# Recognizing a Hydrophobic Patch Among Positive Charges

A surface that mixes hydrocarbon with charge poses a double problem: a partner must cover the nonpolar groups while leaving the charged ones paired or in water. The site studied here, on a 2Fe-2S iron-sulfur cluster binding domain-containing protein from Paenibacillaceae, placed a helical strip of leucine, valine and isoleucine among lysines and arginines.

Target sequence: MSGNRRVTFLPEERSIEVRPGTTLLDASKRARVAVRTRCDGMASCLMCKVNVDPDQAAALQEPTPAEKRMLGGLLGQGIRLSCQARVKADVTVTVPEDPLKSVIRQKLAEQQREKDELW

Starting 93-residue minibinder: SNYDFNAMSADEMARVFLSLSVDGQEEAVRQIDRAADENNWFEDEEMNRKIALAFYRFFREALGEDVARFAREEGYDGNQMFSAFRFYVEQLR

Predicted complex (target, then binder):
């Protein structure tokens, strides 16, 4: 039956309802979850990787030829290219931590330590 | 306070964000979320760039030039920079 499918993005715990066939990348943009990409969805880089529990593999359309070429055995670990993977059913997707967020966490910890050392 | 981000420059936005308390920054995140959703800001090339610039300037002042330079050189766009700002505010709590 027609209807929307819920895509939940972790670790941010943001959800969006999309039509079946929507790419995970488009869903992430609508959910305002940042997924890195350099190839603008052309599947020529690995920056848009996301992880889906292998038990949920059927919630996405079969891997594309581009995904098979670029990911190889990583597909068996639940790794997909968000620009290629299309939604079939409700699915939960884990986005790898953005390097900028790691840098921000480090700088905040440094600032707090410096404040503690002064007083 | 409701901000008209369409009418503001990136520099004005950065100055506002720098002046806000943590509670104010949380509210700004909610306002940006609503406005971006209602107006498709991150699909608007000009608005996307403005948001990126605002947060580059914010992070330069809040955390240092090296953080802002990293983000700029790595090509973070407005959606990615807003996501970083949301994360930053979450870490303050």
């Amino acid at each position: 039956m027609s209807g929307n499918r819920r895509v939940t993005f972790l670790p941010e715990e943001r959800s969006i309802e999309v039509r079946p066939g929507t790419t995970l990348l488009d869903a992430s943009k609508r959910a305002r979850v940042a997924v890195r990409t350099r190839c603008d969805g052309m599947a020529s880089c690995l920056m848009c990787k996301v992880n889906v529990d292998p038990d949920q593999a059927a919630a996405l359309q079969e891997p594309t030829p581009a995904e098979k070429r670029m990911l190889g055995g990583l597909l068996g670990q639940g790794i997909r290219l968000s620009c290629q993977a299309r939604v079939k059913a409700d699915v939960t997707v884990t986005v790898p931590e953005d390097p900028l967020k790691s840098v921000i966490r480090q700088k905040l910890a440094e600032q707090q330590r410096e404040k503690d050392e002064l007083w | 306070s409701n901000y008209d981000f369409n009418a503001m420059s990136a520099d004005e936005m950065a100055r506002v964000f720098l002046s806000l308390s943590v509670d104010g920054q949380e509210e700004a995140v909610r306002q940006i979320d609503r406005a971006a959703d209602e107006n498709n800001w991150f699909e608007d090339e000009e608005m996307n760039r403005k948001i990126a610039l605002a947060f580059y300037r914010f992070f330069r002042e809040a955390l240092g030039e090296d953080v802002a330079r990293f983000a700029r050189e790595e090509g973070y766009d407005g959606n990615q920079m807003f996501s970083a700002f949301r994360f930053y505010v979450e870490q303050l709590r």

Structures and outcomes were computed rather than measured, with binding changes reflecting how a model rated each interface.

The target's strip comprised L100, V103, I104 and L108, flanked by K101, R105 and K107. Its R14, R30, R32 and R36 supplied further positive charge. A script chose the mutations, all in the binder, and each mutant was built on and compared with the working design, the best so far.

## 1. D66->Q, R86->W

Making D66->Q in helix 4 and R86->W in helix 5 left the prediction about level, and the starting design stayed. Q66 replaced a salt bridge to target K107 with a hydrogen bond and packing. W86 removed a positive charge from beside target R14 and R32, but only grazed R14. The effects may have cancelled, or both been small.

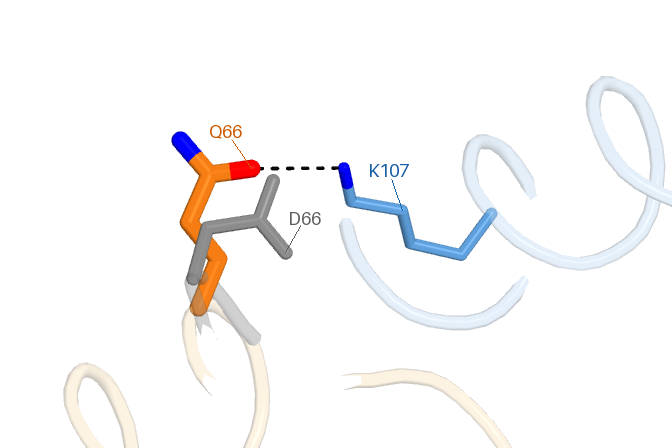
D66->Q beside target K107, with the old side chain gray, the new one orange and the target blue. Each close-up shows one of several predicted models, with close polar atoms joined by dashes; the text goes by what most predictions agree on, which may be fewer bonds.

## 2. A62->P

The loop mutant A62->P came out ahead in the prediction and became the working design. Proline kept alanine's backbone hydrogen bond to target Q111, and its ring may have steadied the loop by restricting backbone rotation. Elsewhere, binder R86 gained packing against target R14 and a hydrogen bond to the target's R32 backbone, while binder E74 lost its salt bridge to target R36.

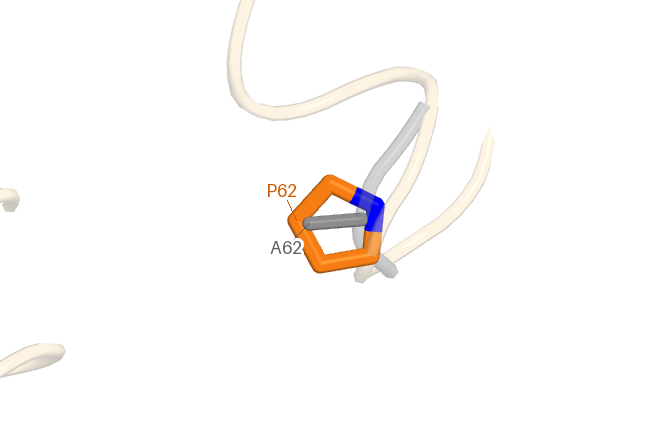
A62->P, with no target residue near enough to draw.

## 3. F42->W, Y76->L, A84->W

With F42->W and Y76->L in loops and A84->W in helix 5, the mutant was far less likely to bind, by the model. No reliable complex emerged. Y76 had hydrogen-bonded to target R36, D98 and the L100 backbone, while F42 had rested on target R32 and A84 on target L100. Losing the hydroxyl or crowding in a tryptophan could each have been responsible.

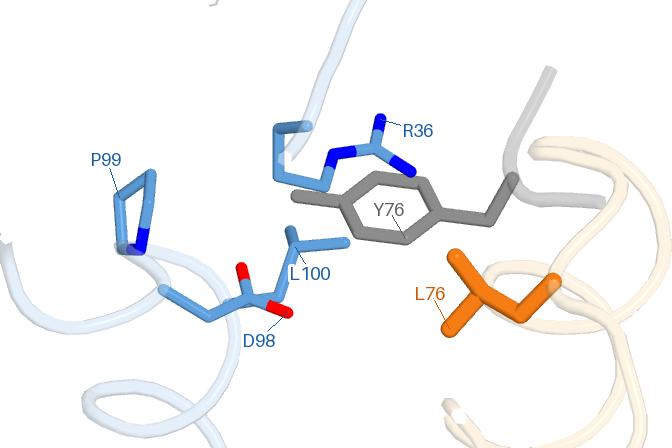
Y76->L with target R36, D98, P99 and L100.

## 4. D37->E, I51->V, A71->M

Together, D37->E, I51->V and A71->M made binding more likely, by the model, and were carried forward. In helix 2, the longer E37 kept the salt bridge to target R32 and added packing. In helix 4, M71 reached target I104 as well as L100, which alanine had already touched. Position 51, in helix 3, had no lasting contact either way.

Binder A36, E43 and N79 gained contacts with target R32, R30 and V33, respectively, while others lapsed, including binder F59 against target I104. Fuller coverage plausibly helped, but no mutation was tested alone.

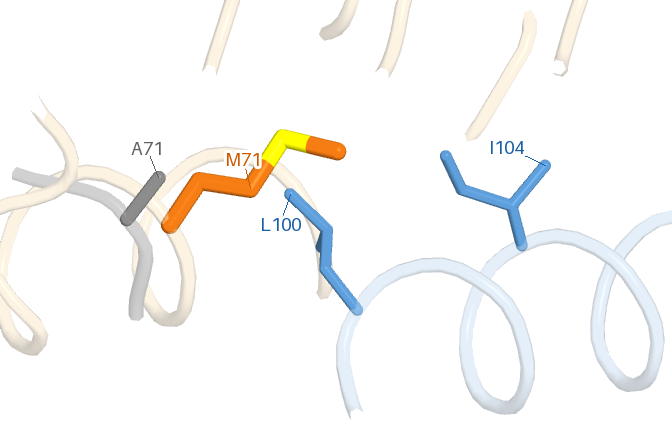
A71->M with target L100 and I104.

## 5. L63->E

The loop mutation L63->E put the mutant far behind in the prediction. Leucine had lain against target K107 and L108; with glutamate, the binder could not be placed reliably. An acid might seem suited to a neighboring lysine, but this position probably needed hydrocarbon to meet the lysine's methylene chain and the adjacent leucine.

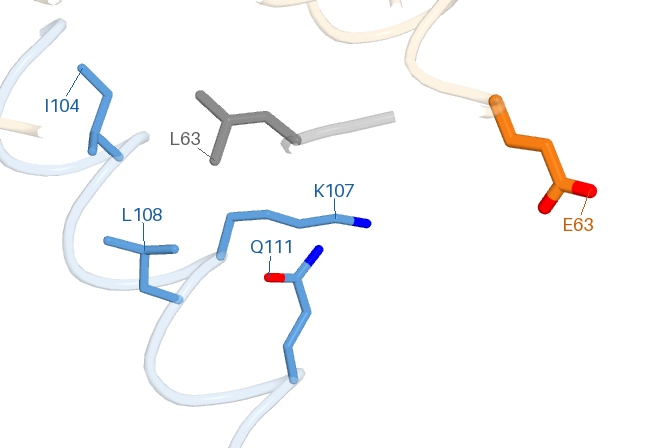
L63->E, overlaid on the earlier pose, with target I104, K107, L108 and Q111.

## 6. N40->Y, F42->R, S83->N

The mutant bearing N40->Y and F42->R in a loop and S83->N in helix 5 came out far behind in the prediction. F42 had covered target R32, whereas N40 and S83 had only brushed the target. None of the replacements held a contact, the binder shifted, and its D33 lost salt bridges to target R14 and R32. Repulsion between the new arginine and target R32 was one possible cause.

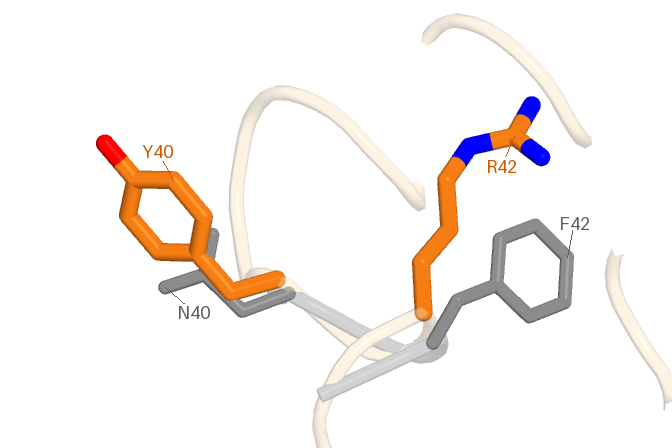
F42->R and N40->Y, with the old binder overlaid on the new pose and no target residue near enough to draw.

## 7. L63->D

By the model, L63->D made binding far less likely. Leucine's packing against target K107 and L108 gave way to an uncertain arrangement. Both acids had now fared alike here, suggesting that burying a carboxylate was costly at either side-chain length.

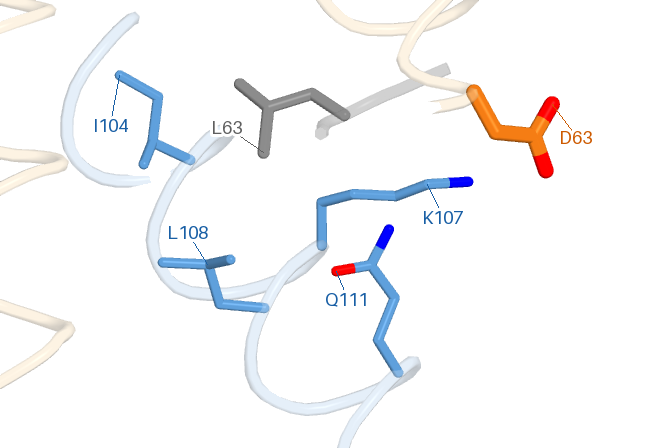
L63->D, overlaid on the earlier pose, with target I104, K107, L108 and Q111.

## 8. D33->N, L63->A, Y76->R

Combining D33->N in helix 2 with the loop mutations L63->A and Y76->R left the mutant far behind in the prediction, without a dependable complex. It gave up the charge paired with target R14 and R32, the leucine against target K107 and L108, and the tyrosine engaging target D98 and L100. Any of these losses might have sufficed.

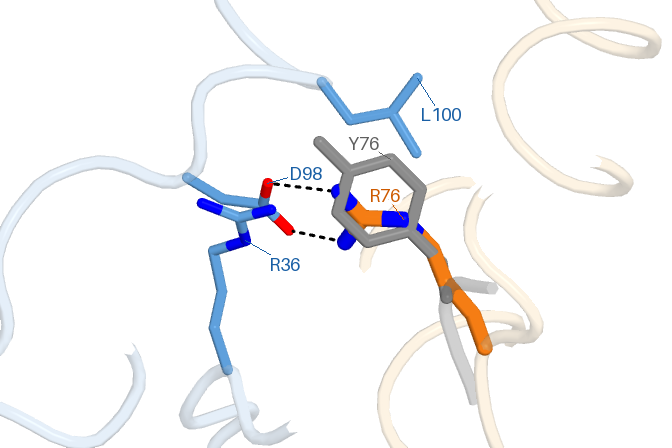
Y76->R with target R36, D98 and L100.

## 9. N48->D, Q80->S

N48->D in helix 3 and Q80->S in helix 5 came out ahead in the prediction, and both entered the working design. Position 48 had no persistent contact before or after. Q80 had packed against target A34, whereas serine only skimmed target A34 and R36. Binder Y76 gained a hydrogen bond to target R36 and packing against target D98. The mutated residues' own contacts did not explain the gain; extra room or a more negative binder may have contributed.

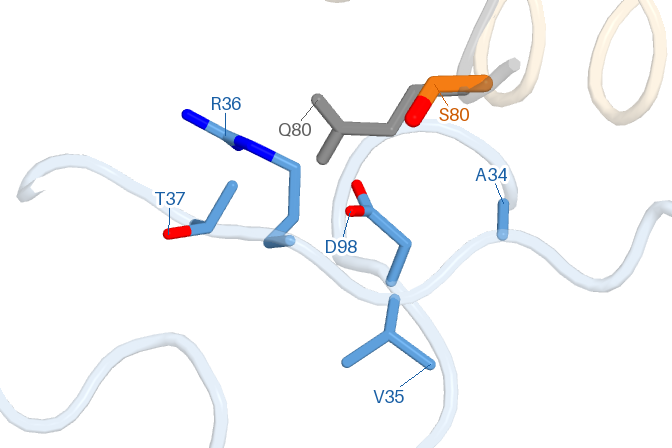
Q80->S with target A34, V35, R36, T37 and D98.

## 10. F42->D

The loop mutant F42->D was about as likely to bind as the working design, by the model, and was not kept. Aspartate lay against target R30, whereas phenylalanine had met R32. Binder D33 and F82 picked up packing on target R32 as binder E37 lost it, so rearrangement may have compensated for the missing ring.

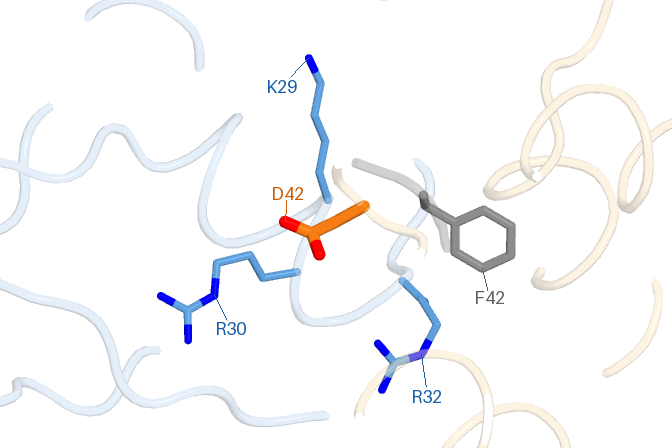
F42->D with target K29, R30 and R32.

## 11. E74->L, R86->Y, F87->G

Binding became far less likely, by the model, with E74->L in helix 4 and R86->Y and F87->G in helix 5. No convincing complex remained. F87 had spanned target K101, I104 and R105; glycine could not cover them and also tends to destabilize helices. However, R86's salt bridge to target E12 and E74's backbone hydrogen bond with target R36 were also at stake.

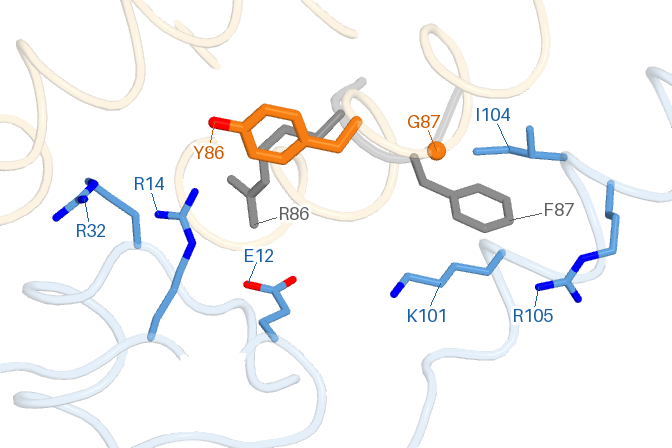
R86->Y and F87->G, overlaid on the earlier pose, with target E12, R14, R32, K101, I104 and R105.

## 12. D66->E, V67->Y, E74->S

The helix 4 mutations D66->E, V67->Y and E74->S sent the mutant far behind in the prediction, its placement unresolved. D66 had paired with target K107, V67 had nestled against target V103 and K107, and E74 had engaged target R36. Since glutamate preserved the charge at 66, tyrosine's bulk or the change at 74 seemed the likelier cause.

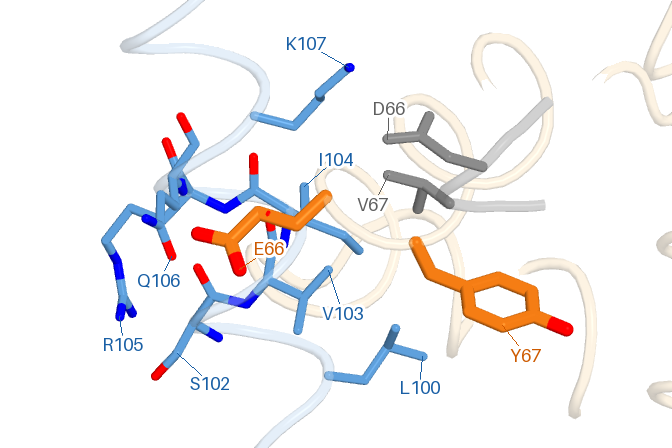
V67->Y and D66->E, overlaid on the earlier pose, with target residues including V103, I104 and K107.

## 13. A36->E, F87->D

Pairing A36->E in helix 2 with F87->D in helix 5 gave a mutant far less likely to bind, by the model, with no trustworthy pose. A36 had touched target R32, and F87 had covered target I104 between K101 and R105. Nearby positive charges apparently could not make up for lost nonpolar packing, although A36->E may have shared the blame.

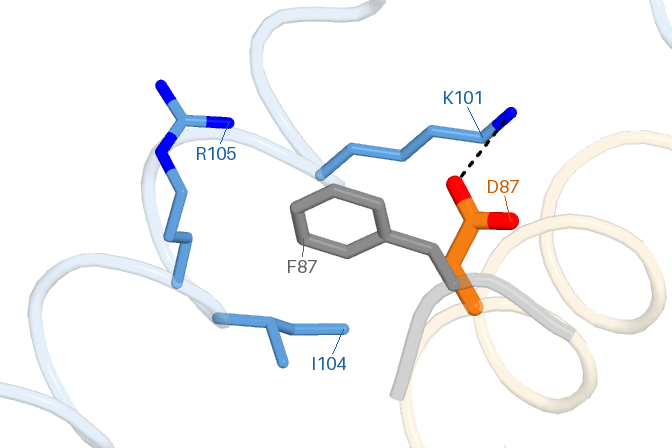
F87->D with target K101, I104 and R105.

## 14. E37->N, E74->K, Q91->V

The mutant with E37->N, E74->K and Q91->V came out behind in the prediction. N37 traded the salt bridge to target R32 for a hydrogen bond, K74 lost touch with target R36, and V91 in helix 5 still met target L108. Binder V67, F70 and Y76 also lost contacts. Lysine may have been repelled by target R36, loosening helix 4.

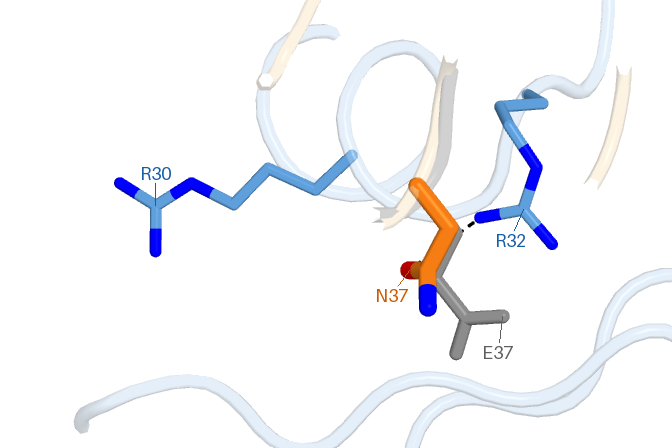
E37->N with target R30 and R32.

## 15. E37->A, F87->Y, Y88->F

The prediction was about even for E37->A, F87->Y and Y88->F, so the working design stood. A37 touched target R32 without a salt bridge. Y87 retained phenylalanine's packing and added a hydrogen bond to target R105, while neighboring F88 kept target L108 but lost I104. The aromatic exchanges seemed tolerable and the salt bridge dispensable, though gains may have masked losses.

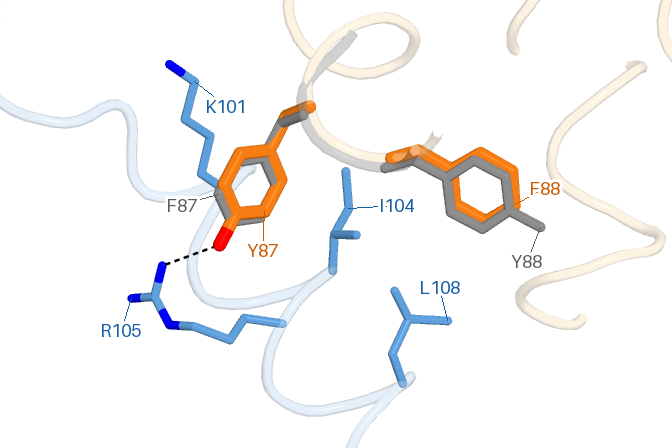
F87->Y and Y88->F with target K101, I104, R105 and L108.

## 16. F42->L, V67->R

With F42->L and V67->R, the mutant fell far behind in the prediction and had no well-defined position on the target. F42 had met target R32, and V67 target V103 and K107. Since position 42 had tolerated aspartate, suspicion fell on R67, a long cation replacing a compact nonpolar group beside a lysine.

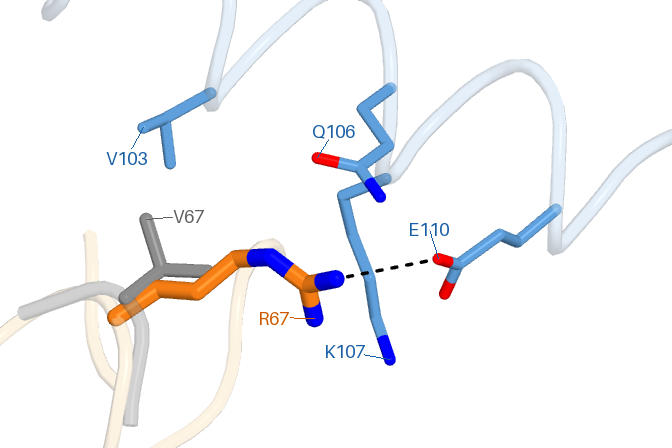
V67->R with target V103, Q106, K107 and E110.

## What the target asked of a binder

The best design was mutant 9, carrying D37->E, N48->D, I51->V, A62->P, A71->M and Q80->S. By the model, it was far more likely to bind than the starting design, and its interface was confidently predicted.

Final sequence: SNYDFNAMSADEMARVFLSLSVDGQEEAVRQIDRAAEENNWFEDEEMDRKVALAFYRFFREPLGEDVARFMREEGYDGNSMFSAFRFYVEQLR

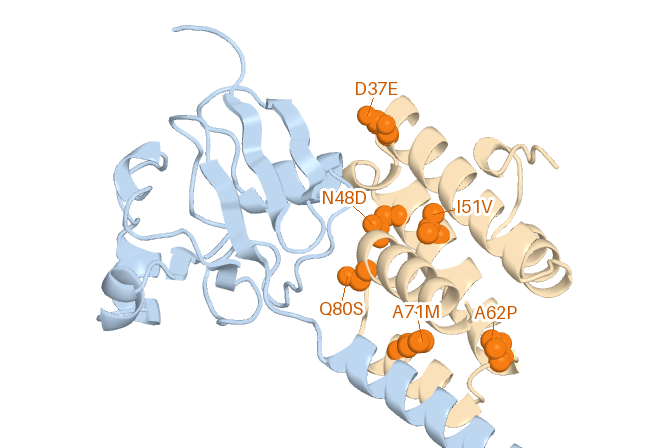
The final complex, with the target pale blue, the binder pale orange and side chains that differ from the start as orange spheres.

The predictions favored nonpolar cover for the target's helical strip: leucine at binder position 63, compact valine at 67, methionine at 71 and an aromatic ring at 87, with proline at 62 in the adjoining loop. Only 62 and 63 among these were tested singly. Around that core, they favored binder Y76 against target R36, D98 and L100, and retained acids at binder 33, 37 and 66 facing target R14, R32 and K107, though the last two acids appeared replaceable.

They disfavored acids at binder 63 and, on the weaker evidence of combined mutations, bulk at 67, loss of the rings at 76 or 87, and positive charge at 42 or 74. Even on this basic surface, the predicted preference was for hydrocarbon at the center and negative charge at the rim.